# Variants of a minibinder against DinB

The target is damage-inducible protein DinB from Alphaproteobacteria.

Target sequence: MYELIQHLIAFKYACKINHWSTDEYSKHLLYDRLTADLDTWVDSIAETYFMAGDNKKVFKENILNPKFVNRDLIKACETIISHLEELQNDNETNEGLNSLLSGIEEGFLNKLALAKLV

Starting binder sequence: SREEAIRALQTILRILQAILQTGDETSRRLKREGAPREDLEDAVGIEVRALRLARIARAMIRRLKQ

Predicted complex (target, then binder):
Amino acid sequence: MYELIQHLIAFKYACKINHWSTDEYSKHLLYDRLTADLDTWVDSIAETYFMAGDNKKVFKENILNPKFVNRDLIKACETIISHLEELQNDNETNEGLNSLLSGIEEGFLNKLALAKLV
Amino acid sequence: SREEAIRALQTILRILQAILQTGDETSRRLKREGAPREDLEDAVGIEVRALRLARIARAMIRRLKQ
Repeated sequence: MYELIQHLIAFKYACKINHWSTDEYSKHLLYDRLTADLDTWVDSIAETYFMAGDNKKVFKENILNPKFVNRDLIKACETIISHLEELQNDNETNEGLNSLLSGIEEGFLNKLALAKLV
Repeated sequence: SREEAIRALQTILRILQAILQTGDETSRRLKREGAPREDLEDAVGIEVRALRLARIARAMIRRLKQ
């Protein structure tokens, strides 16, 4: 779960770097659209998983992990979708958490579509 | 039986993986060749729908294993 937050934050940074690096207005807009909902999802994970249980200590460390920043956004989306599938297969994952993860995965399927169009 | 349903869903996943591999090759070719935007959007749309179906199939397998 902590790695998922790190991946979402790194994905936002990769989108921002691509957003600032392009001279094409259409790509400029698409990279901005790719950042949608990421902060909301991070807040939801933090409130659902870390603030309400045995995992509170996780937020003592830096959340940005430079190793997870991947400017190839198609590959970044695929990595995050795979990670979301692994977390949903975890025997300790409850039904409420799996609903949240499934919603985030649906959002990343839409982001993957946008990334392939850029 | 549950086991038969799981095996059928796993077969569906293998078919969807083949569709995804072919679809990725096709959408990359269309983009590289400068195909009309509508054709690229349709090819990507096929891939996304296959991914969505795969997500549904995996969720069904998880429920059947409970």

All structures and binding outcomes described here are computed predictions rather than measurements.

## V44W

With V44W, would the binder be predicted to hold the target more firmly than the starting design does? No, far less firmly.

Val44, on the binder's second helix, rests against the target's Ala113, Lys116 and Leu117. With tryptophan there, the binder cannot be placed reliably on the target. The large ring probably needs more room than this close approach allows. The starting design remains the best so far.

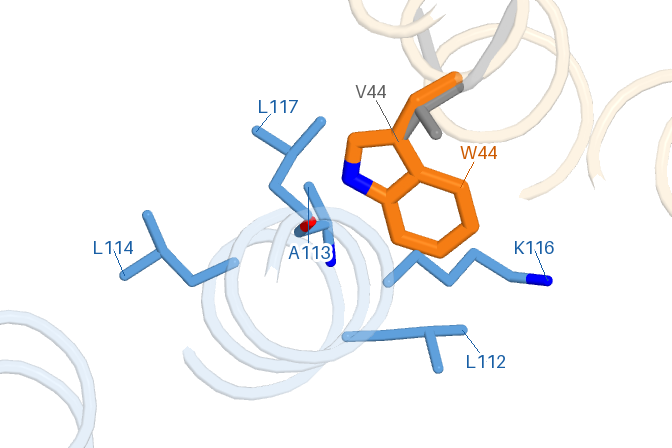
V44W overlaid on the earlier pose, with the old side chain in gray, the new one in orange, and target residues including Ala113, Lys116 and Leu117 in blue. Dashes in these pictures mark polar contacts in a single prediction; only those that persist from model to model count as bonds in the text.

## S27W and R52K

Is predicted binding stronger or weaker with S27W and R52K together? Much stronger.

Ser27, on the binder's first helix, only grazes the target's Lys116. Trp27 lies against both Ile74 and Lys116 and forms a hydrogen bond to the Lys116 backbone, a job suited to a broad ring with an NH group. On the second helix, Lys52 keeps the arginine's salt bridge to target Glu106 and hydrogen bond to Asn110, and adds packing against Leu109. Binder Leu40 loses touch with target Leu117.

This candidate alone cannot divide the credit between the mutations. Both are carried forward.

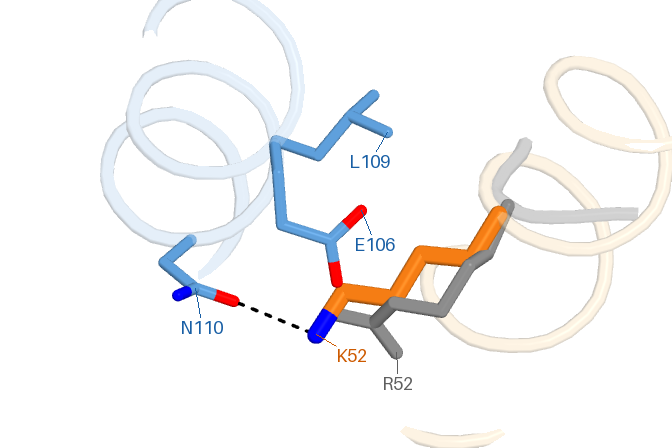
R52K beside target residues Glu106, Leu109 and Asn110.

## L51F and R62Q

How is the candidate with L51F and R62Q expected to fare against the best design so far? Far worse.

On the second helix, Phe51 reaches the target's Ile81 and Leu112 as well as Leu109, the leucine's partner. Gln62, however, only brushes target Gln88 and Asn98, where Arg62 makes a salt bridge to Glu85 and hydrogen bonds to Gln88 and Asn89. Binder Val48 and Lys52 also lose contacts. Losing the arginine's polar network is a plausible cause, though the bulkier Phe51 could contribute. Neither mutation is kept.

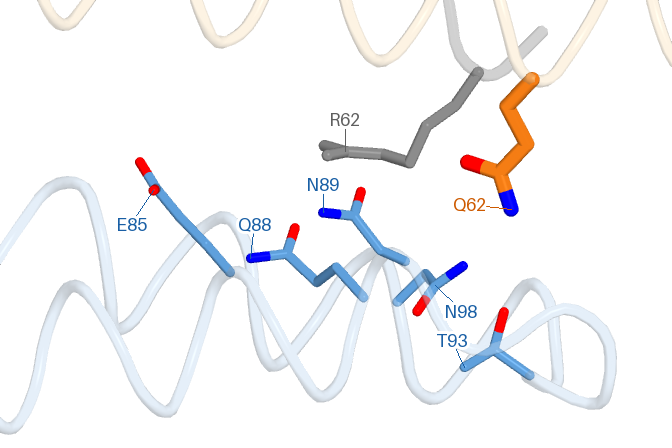
R62Q with target residues including Glu85, Gln88, Asn89 and Asn98.

## R55W

Is R55W a predicted gain, a loss or a wash? A gain.

Arg55, on the binder's second helix, forms a hydrogen bond to target Ser102, leans on Glu105 and pairs with Glu106. Tryptophan gives up that salt bridge but spreads across Ser102, Glu105, Glu106 and Leu109, with hydrogen bonding to both the side chain and the backbone of Ser102. Covering this stretch of target helix seems to be worth more than matching its charge. Trp55 joins the best design so far.

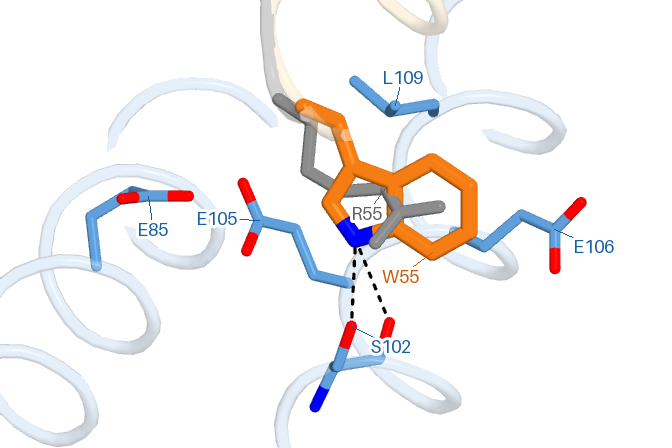
R55W with target residues including Ser102, Glu105, Glu106 and Leu109.

## K52P and R62N

Would K52P and R62N together give a firmer hold in the prediction? No, a much looser one.

Binder Lys52 contacts target Leu109 and Asn110, and binder Arg62 engages Glu85, Gln88 and Asn89. With both replaced, no dependable bound arrangement emerges. Proline tends to disrupt a helix, and asparagine lacks arginine's reach and charge, so either could be responsible. Both mutations are dropped.

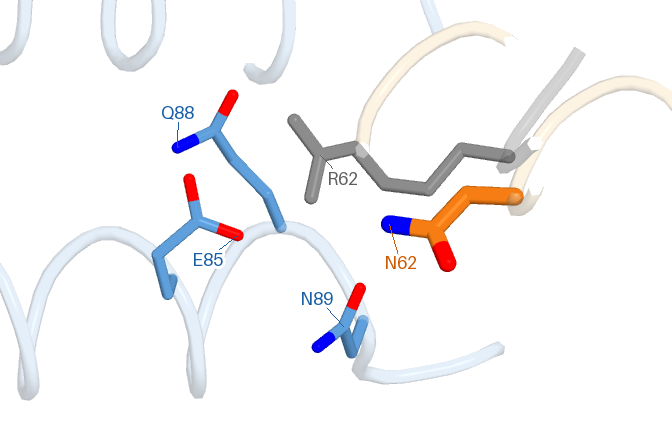
R62N superimposed on the earlier pose, near target Glu85, Gln88 and Asn89.

## K52R

Which word fits the modelled binding of the K52R candidate, stronger or weaker? Weaker.

The restored arginine keeps the hydrogen bond to target Asn110 and packs and pairs with Glu106, but it lacks the lysine's contact with Leu109. This single change shows that lysine is preferred in the current design, perhaps because its slimmer tip fits more easily near the binder's Trp55. Lys52 stays.

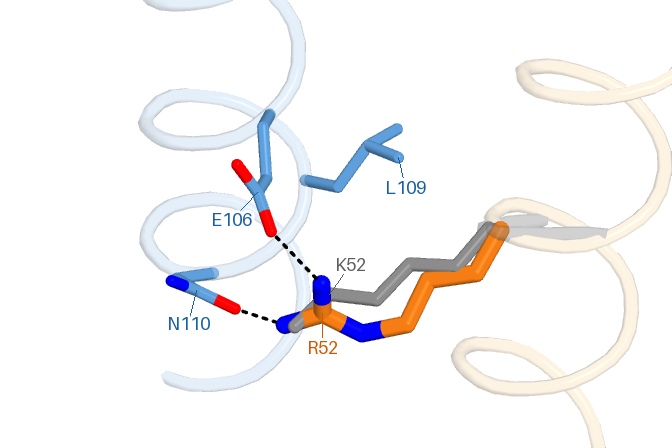
K52R next to the target's Glu106, Leu109 and Asn110.

## K52Q

How does K52Q compare with the best design so far in predicted binding? It fares far worse.

Glutamine could in principle form a hydrogen bond to target Asn110, as lysine does, yet this candidate finds no convincing position on the target. A likely reason is that the neutral amide offers no positive charge to the target's nearby Glu106. The mutation is set aside.

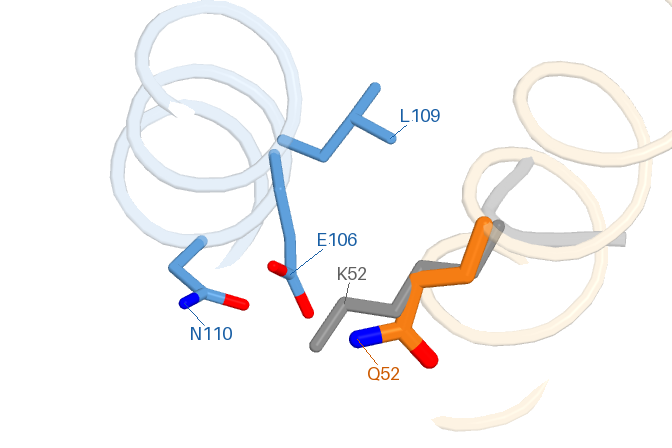
K52Q placed on the earlier pose, with target Glu106, Leu109 and Asn110.

## K52N

Does K52N compute as a gain, a loss or a wash? A large loss.

Asparagine is neutral and shorter still, and again the complex is too uncertain for its contacts to be read. Together, the single mutations at binder position 52 suggest a need for a long, positive side chain: lysine does best, arginine less well, and both amides poorly. Lys52 is retained.

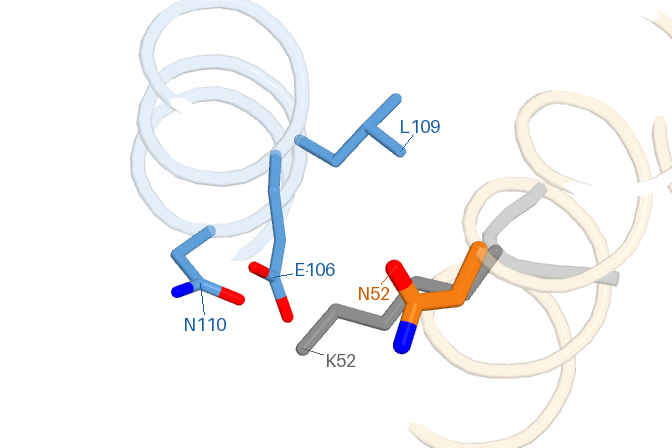
K52N overlaid on the earlier pose, facing target Glu106, Leu109 and Asn110.

## W27I

If the binder carried W27I, would its predicted grip be firmer? No, far less firm.

Ile27 barely reaches target Lys116 and loses both the packing against Ile74 and the backbone hydrogen bond. Binder Lys31 picks up a bond to the Lys116 backbone and binder Leu40 meets target Leu117 again, while binder Val44 parts from Lys116. Hydrophobic character alone appears insufficient here, since isoleucine has neither the span of the ring nor its hydrogen bond donor. Trp27 matters in its own right and stays.

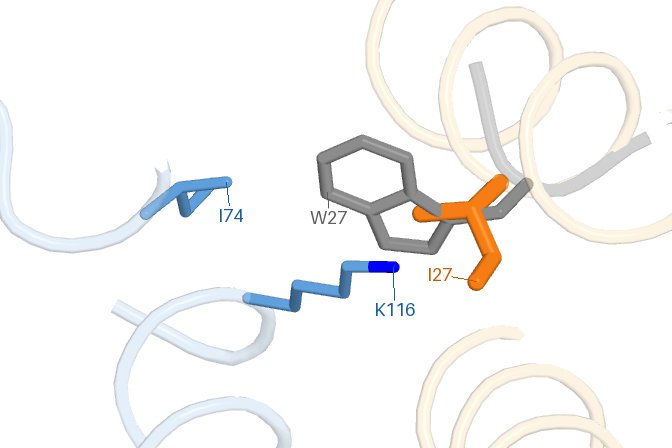
W27I beside target residues Ile74 and Lys116.

## V48I

Should we expect stronger or weaker binding from V48I? The prediction is stronger.

Val48, in the middle of the binder's second helix, touches target Ala113. Isoleucine keeps that contact and extends to Leu109, although binder Val44 no longer rests on target Lys116. The extra carbon probably fills a small hydrophobic gap between the helices without crowding them. Ile48 is carried forward.

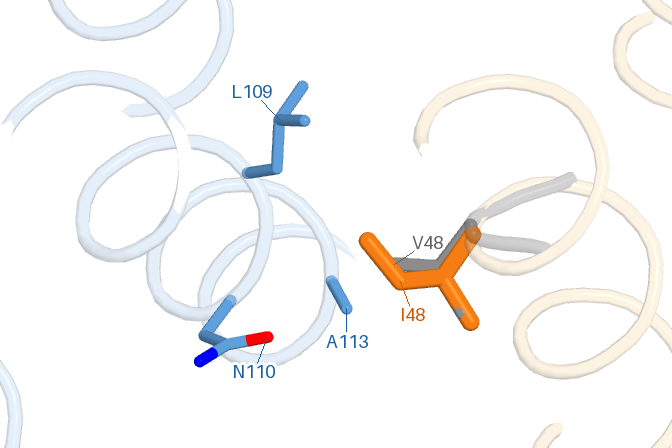
V48I with the target's Leu109, Asn110 and Ala113.

## R62S and Q66I

How does the candidate with R62S and Q66I fare in the prediction? Much worse than the best design so far.

It has no trustworthy bound pose. Serine is uncharged and too short to reproduce the links from binder Arg62 to target Glu85, Gln88 and Asn89. Gln66, at the binder's tail, has no lasting target contact to lose. That makes position 62 the likelier cause, although the pair does not prove it. Neither mutation is adopted.

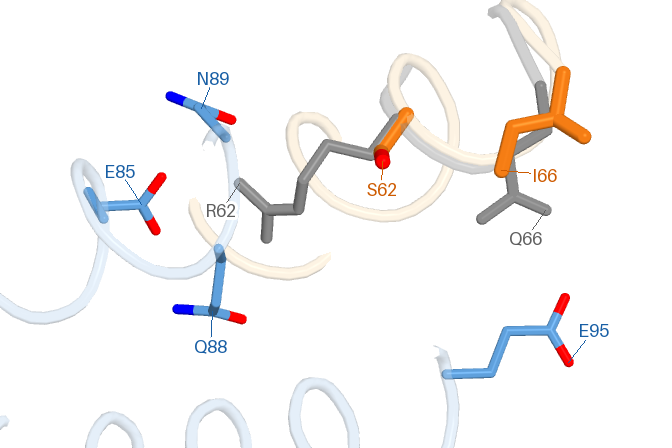
R62S and Q66I set on the earlier pose, with target Glu85, Gln88, Asn89 and Glu95.

## W55V

Gain, loss or wash: what is predicted for W55V? A loss.

Val55 touches only Glu105 on the target, giving up the tryptophan's hydrogen bonding to Ser102 and its cover of Glu106 and Leu109. Nearby packing rearranges, and binder Arg58 loses its salt bridge to Glu105. A small branched side chain seems unable to span this patch. Trp55 remains.

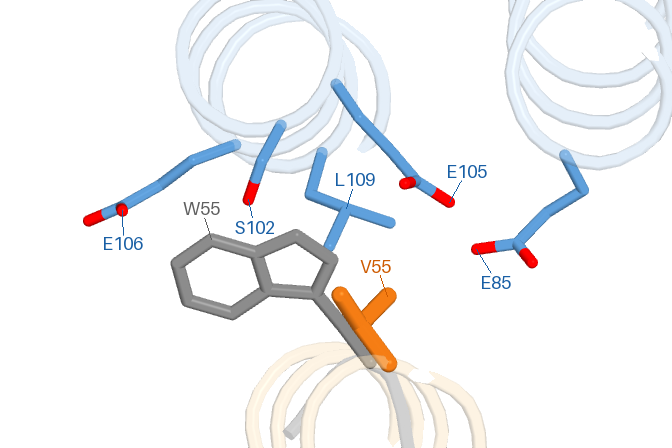
W55V with target residues including Ser102, Glu105, Glu106 and Leu109.

## E41M

Would E41M tighten the binder's modelled hold on the target? No, it loosens it greatly.

Glu41, on the binder's second helix, lies against target Leu117, and methionine does the same, so the local contact does not explain the result. Elsewhere, binder Trp27 loses its hydrogen bond to the target's Lys116 backbone and binder Ile48 leaves Leu109, while binder Val44 regains Lys116. The glutamate may help set the binder's position indirectly. It is kept.

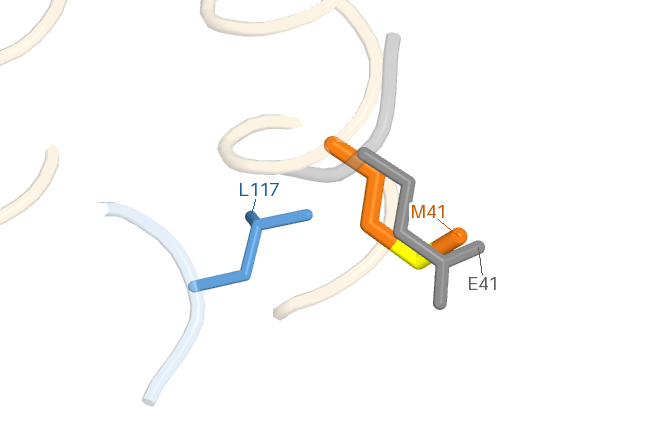
E41M next to target Leu117.

## R37A and V44I

With R37A and V44I, is the computed binding stronger or weaker? Far weaker.

Binder Arg37 rests on target Leu117 and forms a hydrogen bond to its backbone, while binder Val44 sits against Ala113 and Leu117. The double mutant cannot be positioned with confidence. An alanine side chain cannot make that hydrogen bond, and isoleucine may crowd the valine's site, but these effects cannot be separated. The best design so far is unchanged.

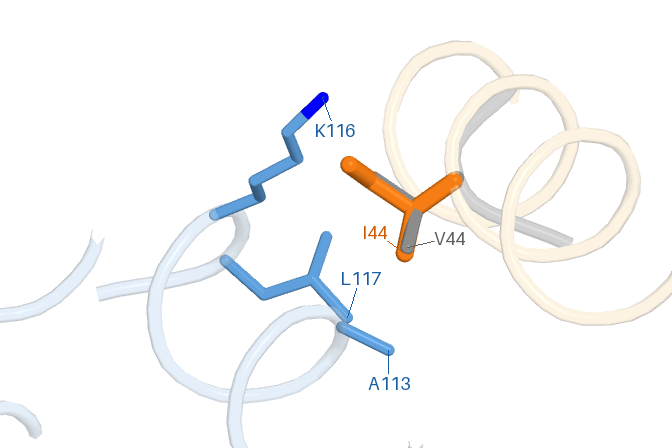
V44I superimposed on the earlier pose, with target Ala113, Lys116 and Leu117.

## W55L

How is W55L predicted to fare beside the best design so far? It fares worse.

Leu55 contacts target Glu105 and Glu106 but misses Leu109 and makes no hydrogen bond to Ser102. Neighboring packing shifts, and binder Lys52 loses its salt bridge to Glu106. Arginine, valine and leucine all trail tryptophan here, which suggests that the site rewards a wide, flat surface combined with a hydrogen bond donor. Trp55 stays.

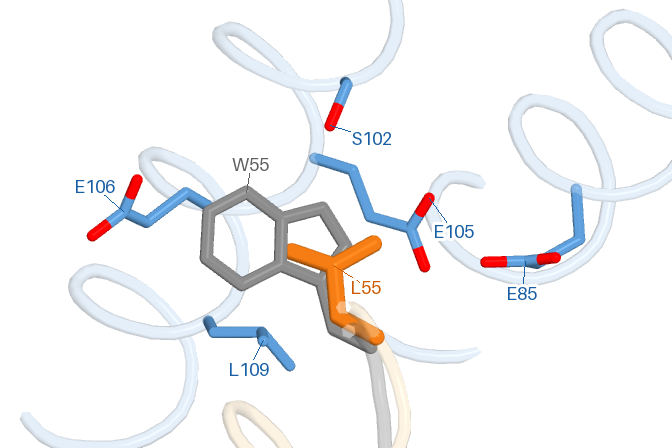
W55L near target residues including Ser102, Glu105, Glu106 and Leu109.

## R14K

Does the prediction make R14K a gain, a loss or a wash? A wash.

Position 14 is on the binder's first helix, and neither arginine nor lysine makes a persistent target contact from there. An exchange that preserves charge away from the interface would be expected to matter little. The design keeps Arg14.

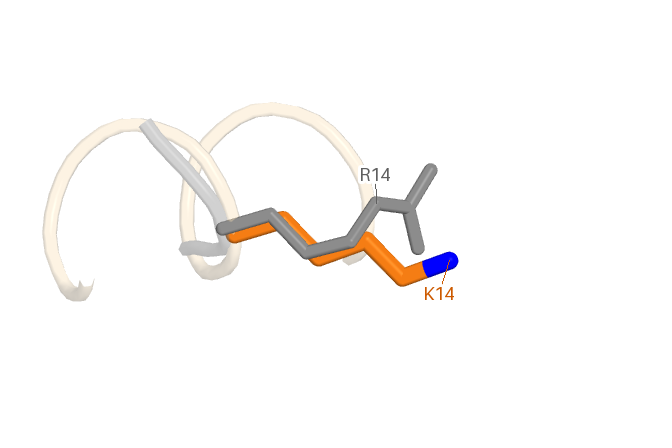
R14K on the binder, with no target residue close enough to draw.

## L51M and R62S

Would a binder with L51M and R62S be expected to hold on more firmly? No, much less firmly.

The mutations replace the leucine that meets target Leu109 and the arginine that engages Glu85, Gln88 and Asn89, and no reliable complex results. Methionine is usually a mild substitute for leucine, so suspicion falls on Ser62. Every candidate lacking Arg62 does far worse, though each also carries a second mutation. Neither change is kept.

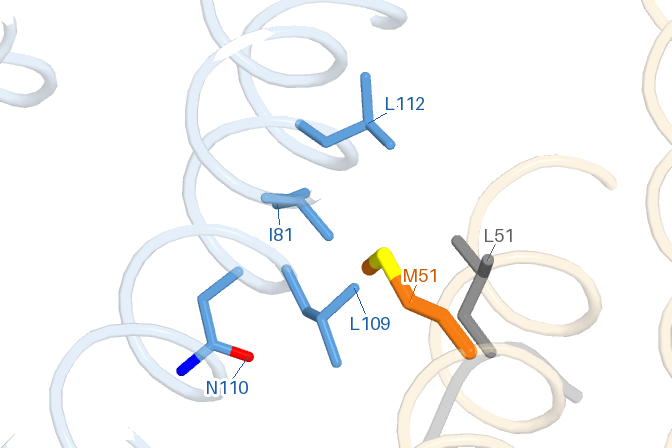
L51M overlaid on the earlier pose, with target Ile81, Leu109, Asn110 and Leu112.

## L51Q

Is predicted binding stronger or weaker with L51Q? Neither; it is about equal.

Gln51 lies against target Leu109 just as leucine does. The carbon portion of glutamine may supply enough surface for this contact, so the position need not be strictly hydrophobic. With no clear advantage from the change, Leu51 stays.

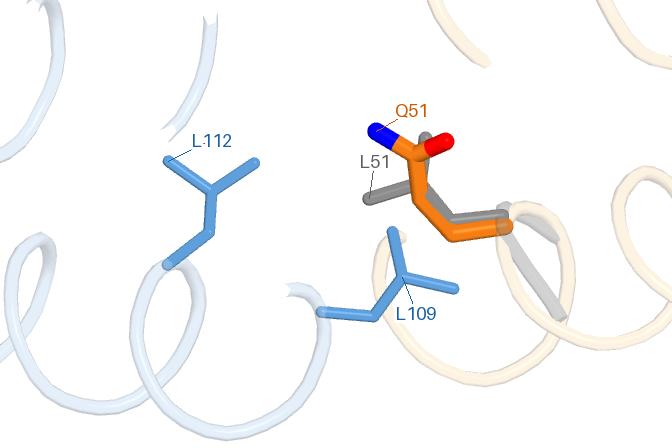
L51Q beside target Leu109 and Leu112.

## The final design: S27W, V48I, R52K and R55W

The best design overall carries S27W, V48I, R52K and R55W. It is predicted to bind far better than the starting design, and its interface is modelled with confidence.

Final binder sequence: SREEAIRALQTILRILQAILQTGDETWRRLKREGAPREDLEDAVGIEIRALKLAWIARAMIRRLKQ

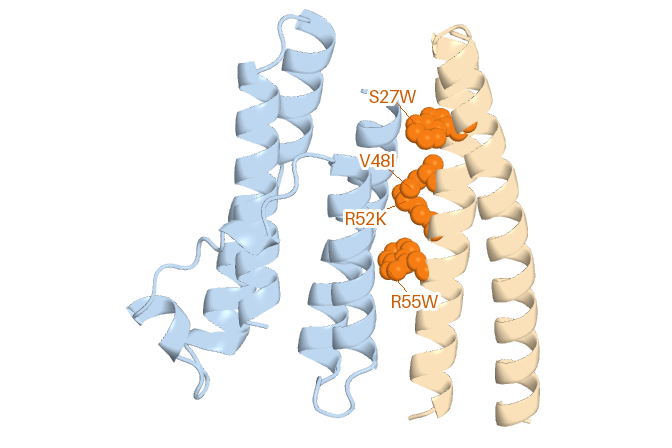
The whole final complex, with the target in pale blue, the binder in pale orange and the side chains that differ from the start as orange spheres.

## What this target wants from a binder

The predictions favor tryptophan at binder positions 27 and 55, where the ring offers both packing and hydrogen bonding. Trp27 meets the target's Ile74 and Lys116, and Trp55 spans the helix surface from Ser102 to Leu109. Between them, modest hydrophobic side chains suit the target's Leu109, Ala113 and Leu117: valine at binder position 44, isoleucine at 48 and leucine at 51, where glutamine is also tolerated.

Around this core, the favored design is charged. Binder Lys52 faces target Glu106 and Asn110, binder Arg58 pairs with Glu85 and Glu105, and binder Arg62 engages Glu85, Gln88 and Asn89. At the other end, binder Asp24 and Glu47 pair with target Lys116, while binder Arg37 and Glu41 lie against Leu117. The roles of Asp24, Glu47 and Arg58 rest on modelled contacts alone, and Arg37 and Arg62 are changed only alongside other mutations.

The predictions argue against swapping either tryptophan for a smaller aliphatic residue, placing a bulky ring at 44, removing the positive charge at 52 or putting methionine at 41. They also suggest, less directly, avoiding shorter, neutral side chains at 62.